Redesigning a nanobody against a Bifidobacterium commune acetyltransferase

The target is a GNAT family acetyltransferase from Bifidobacterium commune, possibly a single domain of the protein: MIVLFNDLELQWALKNATDLDRRLFGDQAWGYEVMSHEVMDTSRTYIADITESEKAMNVDNERDDNQPNVQSLEMYDSQRLIMRGYAGIWIGDGKAEIMTVGVDNNYRRQGIAGRMLDWLINYARINDVGRISLEVLADNQTAQQLYHSRGFEDIGLLSNYYASQGKDCIKMVLDLKEHIMGFSAKGIRMEQQ

The starting binder is a nanobody, numbered sequentially along its chain: QVQLVESGGGLVQAGGSLRLSCAASGSISSIDIMGWYRQAPGKERELVAAIRRLLGTTYYADSVKGRFTISRDNAKNTVYLQMNSLKPEDTAVYYCAARPLGSRFFYWGQGTQVTVSS

In silico complex, binder last:
Amino acid sequence: MIVLFNDLELQWALKNATDLDRRLFGDQAWGYEVMSHEVMDTSRTYIADITESEKAMNVDNERDDNQPNVQSLEMYDSQRLIMRGYAGIWIGDGKAEIMTVGVDNNYRRQGIAGRMLDWLINYARINDVGRISLEVLADNQTAQQLYHSRGFEDIGLLSNYYASQGKDCIKMVLDLKEHIMGFSAKGIRMEQQ
Amino acid sequence: QVQLVESGGGLVQAGGSLRLSCAASGSISSIDIMGWYRQAPGKERELVAAIRRLLGTTYYADSVKGRFTISRDNAKNTVYLQMNSLKPEDTAVYYCAARPLGSRFFYWGQGTQVTVSS
């Protein structure tokens, strides 16, 4: 289930996100201190996808509608939790940037990245954002396909942007003004539920 | 694209001081965070100190608190690391890093060697 980092025990959330970020991004990982700064900055919003350990899940997850049983865990018990992914967004001046979307390799291909991305896009709409931007490695076709499936379009190549990795980056954008009108003939209305 | 140029590294005796400089050039319009990382042989790169360019908020690793000071000159797009009371364990390659506002990723400098002899 998707939760705000603010609803998690801070030290647990920072440790788990830092560990995931290191595994996913290597020499471009933020480390604990930059992660802490991101989570605490009021211009940023960070979310996690969490699940209970297999032992705890057999006790608590009996909801028919697939909603997490958050009421039995008023504040999430960090000793029973697994972070499957994390994501964050910056908002300022009617614009947004997706700062990161990361999913643990053991939990890929379960729609986690897509659901977190959908959450961030909806959050941007609610905050009157007109345009969302992001940067993705040029050789990360899986992430690019996910972003394209949500209506992001390539607007430029940033050559050798990650000098430590020697890799190019693609700048992508999603314009939200067309999706705000609520009368699209294409099925975009279905995304406004 | 942002380019970062470090200077001020060198050899110094324990207890001595060095001042590192990092000048940013290129497409520098919205650099949010600038800072210093270091990497000793056989160790992972670690954050030493960082500063928010516009707010001036600073961060220091516990190992350098009270000895190192990060500062900025926004007119020159330059950050400085004043390193006092240097120890042999401060010996490393020091890298300048900068992150644009709203960006996930850092630009990196080439690194400058700091060697602290006992």

All structures and outcomes here are computed predictions, and none comes from an experiment.

1. Carrying R99I in CDR3, the binder is predicted to bind worse than the starting design. Binder R99 forms a salt bridge with target E38, although it also lies near the like charge of target R44. Isoleucine gives up both to pack against target V34, and binder F105 loses contact with target F25. The new hydrophobic contact apparently does not repay these losses.

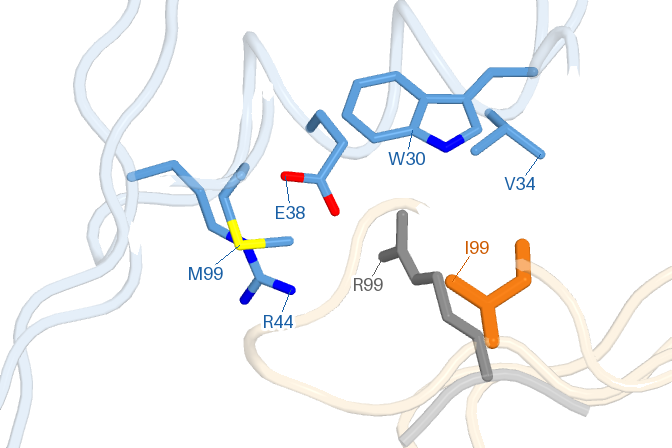
R99I near target V34, E38 and R44, with the old side chain in gray, the new one in orange and target residues in blue. Only one of the repeated predictions is pictured each time, with dashes for its possible hydrogen bonds; some don't hold up in repeat predictions, and the text doesn't count them.

2. Predicted affinity following F106L in CDR3 turns out much lower. Binder F106 rests against target W30, while its backbone hydrogen-bonds to target Q28. The variant cannot be placed reliably on the target, so its contacts are unknown. Leucine may be a poor substitute for a flat ring beside tryptophan.

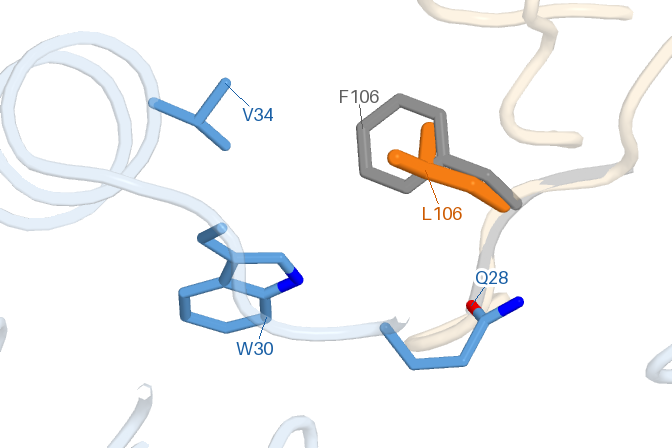
F106L near target Q28 and W30, with the variant laid onto the earlier design's pose.

3. F105L, also in CDR3, disfavors binding in the prediction. Binder F105 lies against target F25, Q28, Y161 and Y162, a largely aromatic patch well suited to phenylalanine. No dependable binding arrangement emerges with leucine, which probably covers this surface less well.

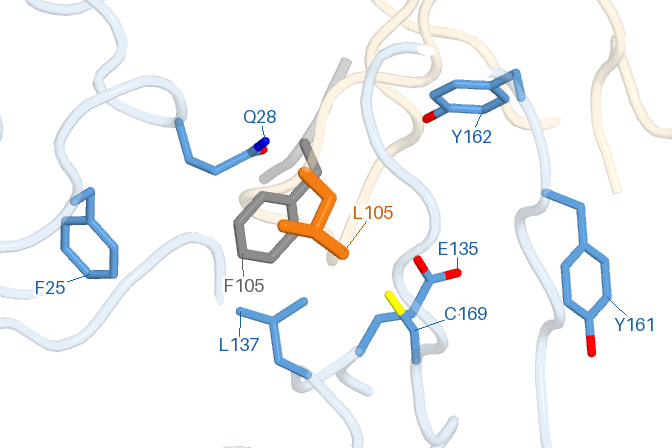
F105L among target F25, Q28, Y161 and Y162.

4. Carrying I33W in CDR1, the binder is expected to bind better than the running best, which is still the starting design. Binder I33 only grazes target H37, whereas tryptophan packs against both V34 and H37 on that helix. The larger ring seems to fill space that isoleucine leaves unused. The swap is carried forward.

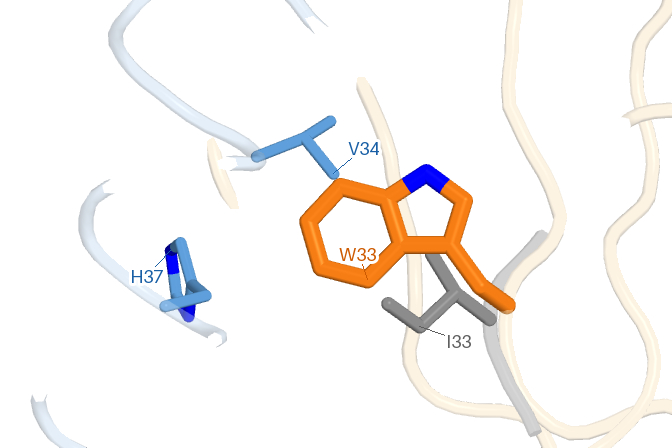
I33W beside target V34 and H37.

5. Computed affinity following G102L in CDR3 turns out higher. Glycine, with no side chain, makes only glancing contact with target R44, E97 and M99, while leucine settles against target W90. Other residues adjust too: binder L101 gains a backbone hydrogen bond to target R44, binder R99 is no longer near that like charge, and binder W33 trades target H37 for target E33. Both the added packing and these adjustments may help. L102 joins W33 in the running best.

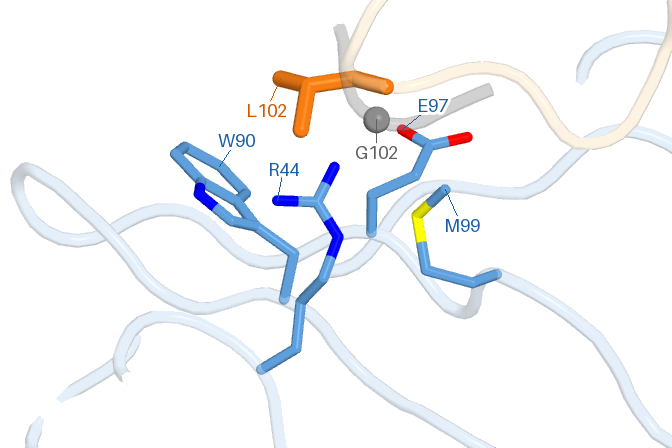
G102L near target R44, W90, E97 and M99.

6. R104G in CDR3 strongly disfavors modelled binding. Binder R104 forms a salt bridge with target D21, packs against target F25 and W30, and hydrogen-bonds to the backbone of target Q28. Its own backbone bonds to target W30. Glycine can supply none of the side-chain interactions, and the variant finds no convincing position on the target. This suggests that the arginine anchors the loop.

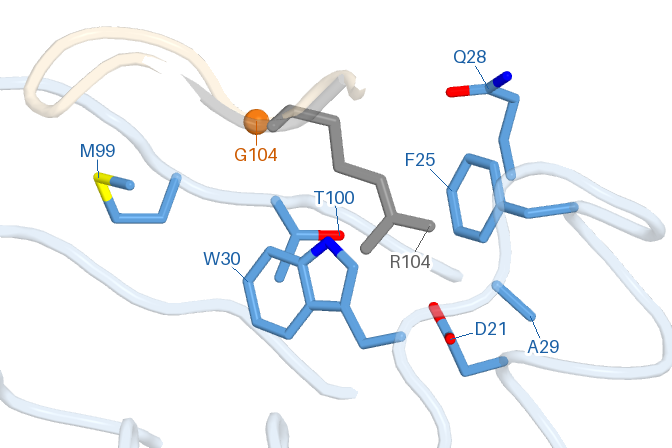
R104G among target D21, F25, Q28 and W30.

7. Carrying L102P, the binder is predicted to bind worse than the running best. Proline keeps the leucine's contact with target W90 and adds target E97. However, the backbone hydrogen bond from binder L101 to target R44 disappears, and binder R99 again sits near that positive charge. Proline's rigid backbone may bend the loop at a cost that outweighs the extra contact.

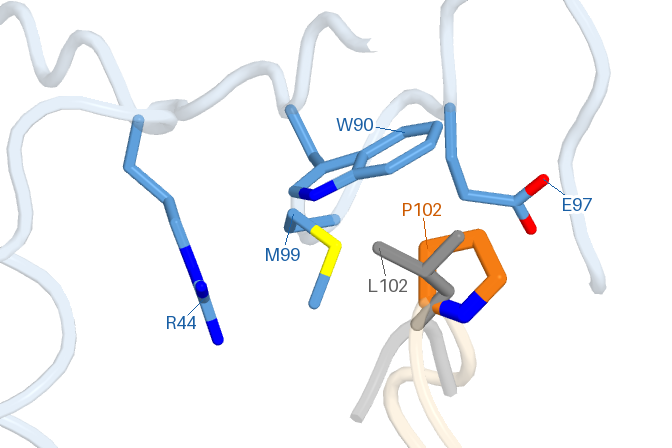
L102P near target R44, W90 and E97.

8. Predicted affinity following R99G turns out much lower. In the running best, binder R99 lies against target W30 as well as pairing with target E38. The glycine variant yields no trustworthy complex. It fares worse than the isoleucine swap did in its own comparison, so side-chain bulk or a less flexible backbone may matter here, beyond charge.

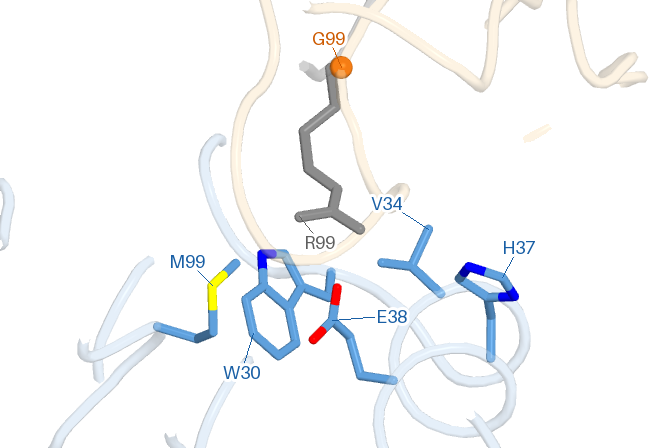
R99G near target W30 and E38, with the variant laid onto the earlier design's pose.

9. Together, D32Y in CDR1 and L101Q, L102G and F106H in CDR3 strongly disfavor predicted binding. Binder D32 only brushes target H37, while tyrosine hydrogen-bonds to target D41 and packs against target R44. Meanwhile, position 101 loses its backbone bond to R44, position 102 loses its packing on target W90, and H106 keeps only faint contact with target Q28, W30 and Y161. Binder W33 shifts from target E33 and V34 to H37, and binder R99 is back near target R44. No single swap can be blamed, though the losses at 102 and 106 agree with earlier variants.

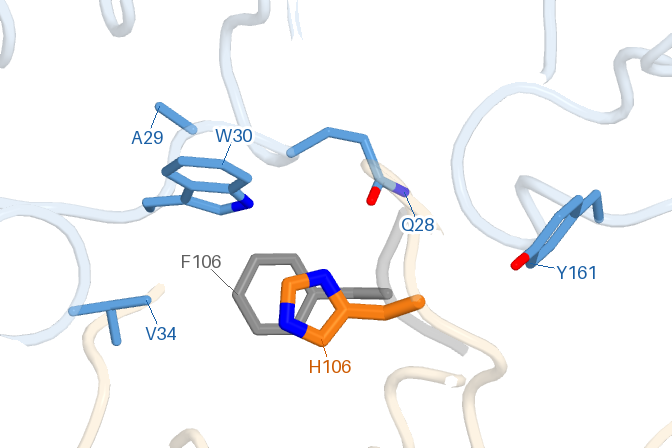
F106H near target Q28, W30 and Y161.

10. Carrying L102W, the binder is expected to bind worse than the running best. Tryptophan packs against target E97 instead of W90, and binder R99 once more lies near target R44. Leucine outperforms glycine, proline and tryptophan here, which suggests that the site suits a medium-sized hydrophobic side chain that leaves the loop free to settle.

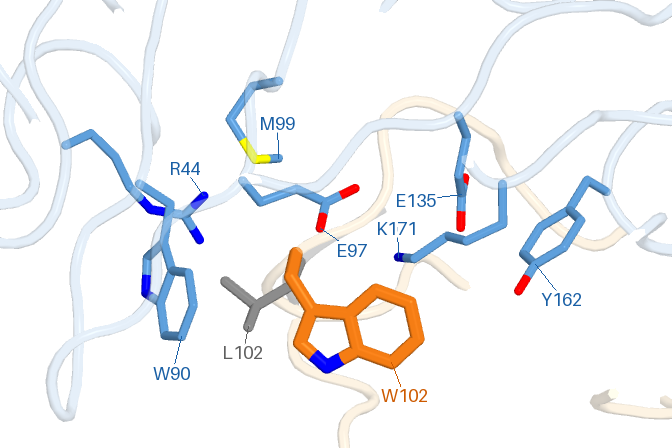
L102W near target R44, W90 and E97.

11. Computed affinity following R52E and Y59P in CDR2, with R99L and L101E in CDR3, turns out higher. Binder E52 still packs against target H37 but lacks the arginine's hydrogen bond, and P59 takes over the tyrosine's contact with target E33. L99 gives up the salt bridge to target E38 and only skims target W30 and V34. E101 loses the backbone bond to target R44 and has no stable partner. The gains lie elsewhere: binder W33 recovers target H37, and binder R104 now packs against and hydrogen-bonds to target T100.

The swapped residues' own contacts do not explain the result, although a better seating of W33 and R104 might. The salt bridge at 99 is evidently dispensable in this combination. All four swaps are carried forward, with none individually credited.

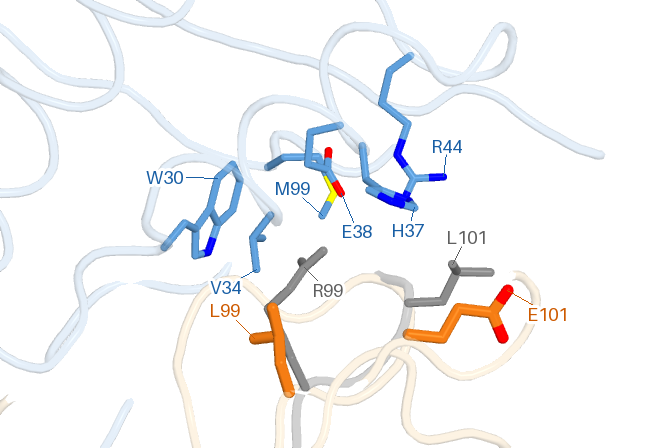
R99L and L101E near target W30, V34, E38 and R44.

12. L55M and P59R in CDR2, combined with F106L and Y107R in CDR3, strongly disfavor modelled binding. Position 55 loses its slight contact with target H37, and R59 packs against target E33 as proline does. L106 keeps the backbone bonds to target Q28 and N160 but no longer packs against target W30. R107 exchanges packing on target N160 for a salt bridge with target E135, and binder framework residue Y95 leaves target A163. F106L is a plausible culprit given its effect alone, and the new salt bridge does not rescue the combination.

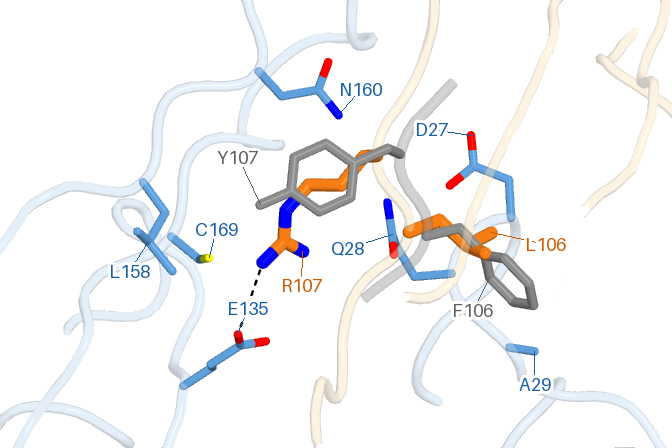
F106L and Y107R near target Q28, E135 and N160.

13. Carrying R104V, the binder is predicted to bind far worse than the running best. Binder R104 by now engages target T100 and, through its backbone, target E135, in addition to D21, F25, Q28 and W30. The valine variant has no reliable bound structure. A short, branched side chain presumably offers neither the reach nor the charge that this site favors.

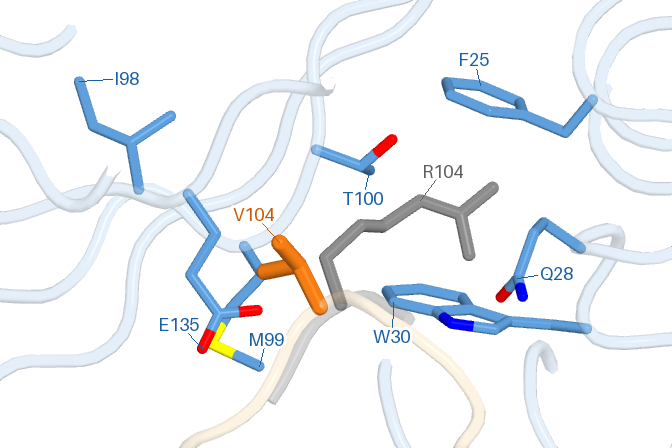
R104V near target F25, W30 and T100, with the variant laid onto the earlier design's pose.

14. Predicted affinity following R104Q turns out much lower. Glutamine retains the backbone bonds to target W30 and E135 and packs against target M99. It loses the salt bridge to target D21 and the arginine's side-chain contacts with target F25, Q28, W30 and T100, while binder Y95 loses target A163. Backbone bonds and a polar side chain appear insufficient without arginine's length and positive tip.

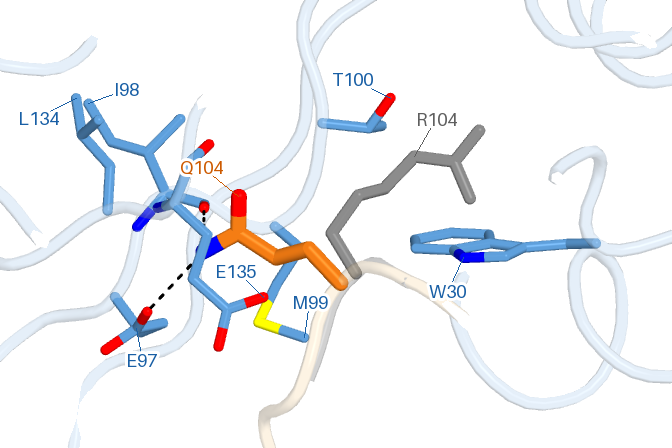
R104Q near target W30, M99, T100 and E135.

15. T57E in CDR2, together with R104S, F105M and Y107Q in CDR3, strongly disfavors computed binding. Binder T57 has only marginal contact with target E33, and Y107 rests on target N160. F105 is now surrounded by target F25, Q28, E135, V136, L137 and C169. The variant's placement is too uncertain to read new contacts. Losing R104 could be enough to explain the drop, but the swaps cannot be separated.

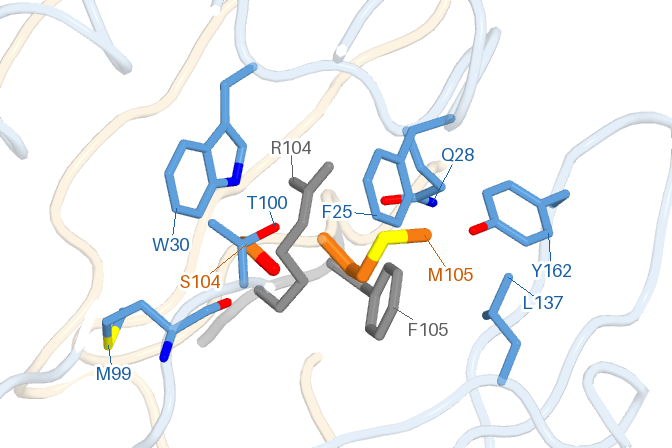
R104S and F105M near target F25, Q28, W30 and L137, with the variant laid onto the earlier design's pose.

16. Carrying S103Y in CDR3, the binder is expected to bind about as well as the running best. Serine lies loosely by target W30, M99 and E135, whereas tyrosine packs against target E135 and L158. In the framework, binder Q3 gains target Y161, and binder R45 and Y95 gain target Q165. In exchange, Y95 loses target A163, and binder F106 and Y107 both lose target N160. The gains and losses seem to cancel, and the swap is not kept.

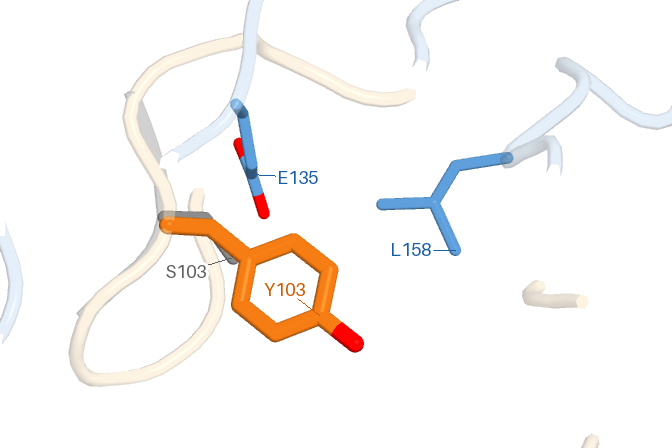
S103Y beside target E135 and L158.

17. Modelled affinity following W33L in CDR1, T57Y in CDR2, and S103H and F105H in CDR3 turns out much lower. Binder Y57 turns a marginal contact with target E33 into packing and a hydrogen bond, and both histidines hydrogen-bond to target E135. Yet L33 keeps only target V34, and H105 loses target F25. Binder L99 gains packing on V34, while binder Y95 and Y107 lose target A163 and N160, respectively. The new polar bonds may not make up for the lost aromatic packing, though no swap is isolated here.

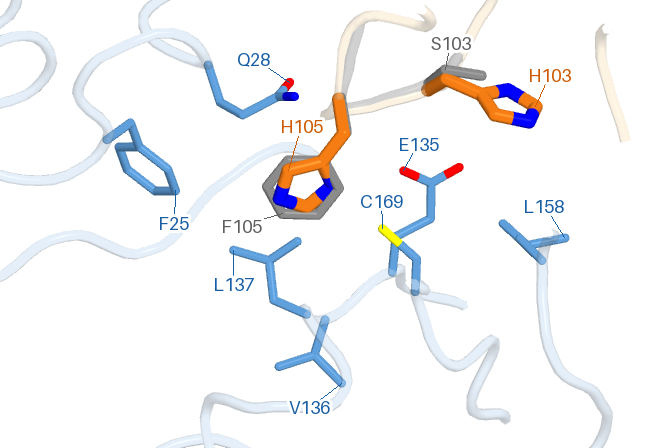
F105H and S103H near target F25, E135, L137 and L158.

The best design overall is variant 11, which carries I33W, R52E, Y59P, R99L, L101E and G102L. It has a confidently modelled interface and is predicted to bind far better than the starting design.

Its sequence is: QVQLVESGGGLVQAGGSLRLSCAASGSISSIDWMGWYRQAPGKERELVAAIERLLGTTPYADSVKGRFTISRDNAKNTVYLQMNSLKPEDTAVYYCAALPELSRFFYWGQGTQVTVSS

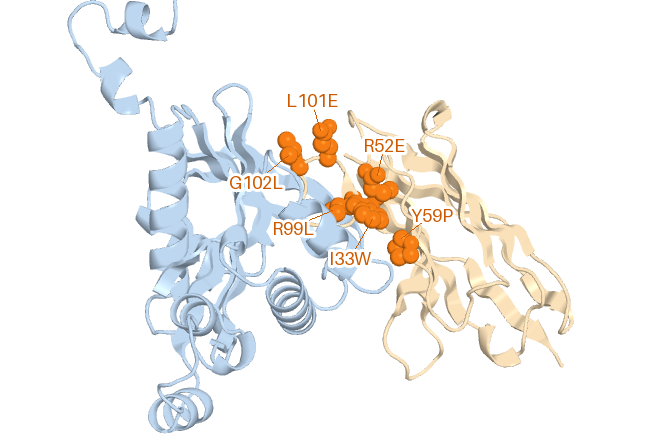
The final complex, with the target in pale blue, the binder in pale orange and side chains that differ from the start as orange spheres.

For this target, the predictions favor an interface built around CDR3. Binder position 104 wants arginine, whose charge pairs with target D21 while its long side chain lies against target F25, W30 and T100. Positions 105 and 106 do best with phenylalanine, the first between target F25 and the strand around L137, and the second against target Q28 and W30. Beside this core, the predictions favor leucine at 102 against target W90 and a large aromatic side chain at 33 against the helix bearing target E33, V34 and H37.

Binder E52 and P59 also touch that helix, while binder R45, Y95, Y107 and W108 meet target D27, A163, N160 and Y162, respectively, but their individual value is untested. Position 103 tolerates serine or tyrosine. Position 99 depends on context, since isoleucine or glycine alone lowers predicted affinity while leucine is accepted within a combination.

The predictions argue against replacing R104, shrinking the rings at 105 and 106, or putting glycine, proline or tryptophan at 102. They also warn against giving up the core's packing for new hydrogen bonds or salt bridges elsewhere.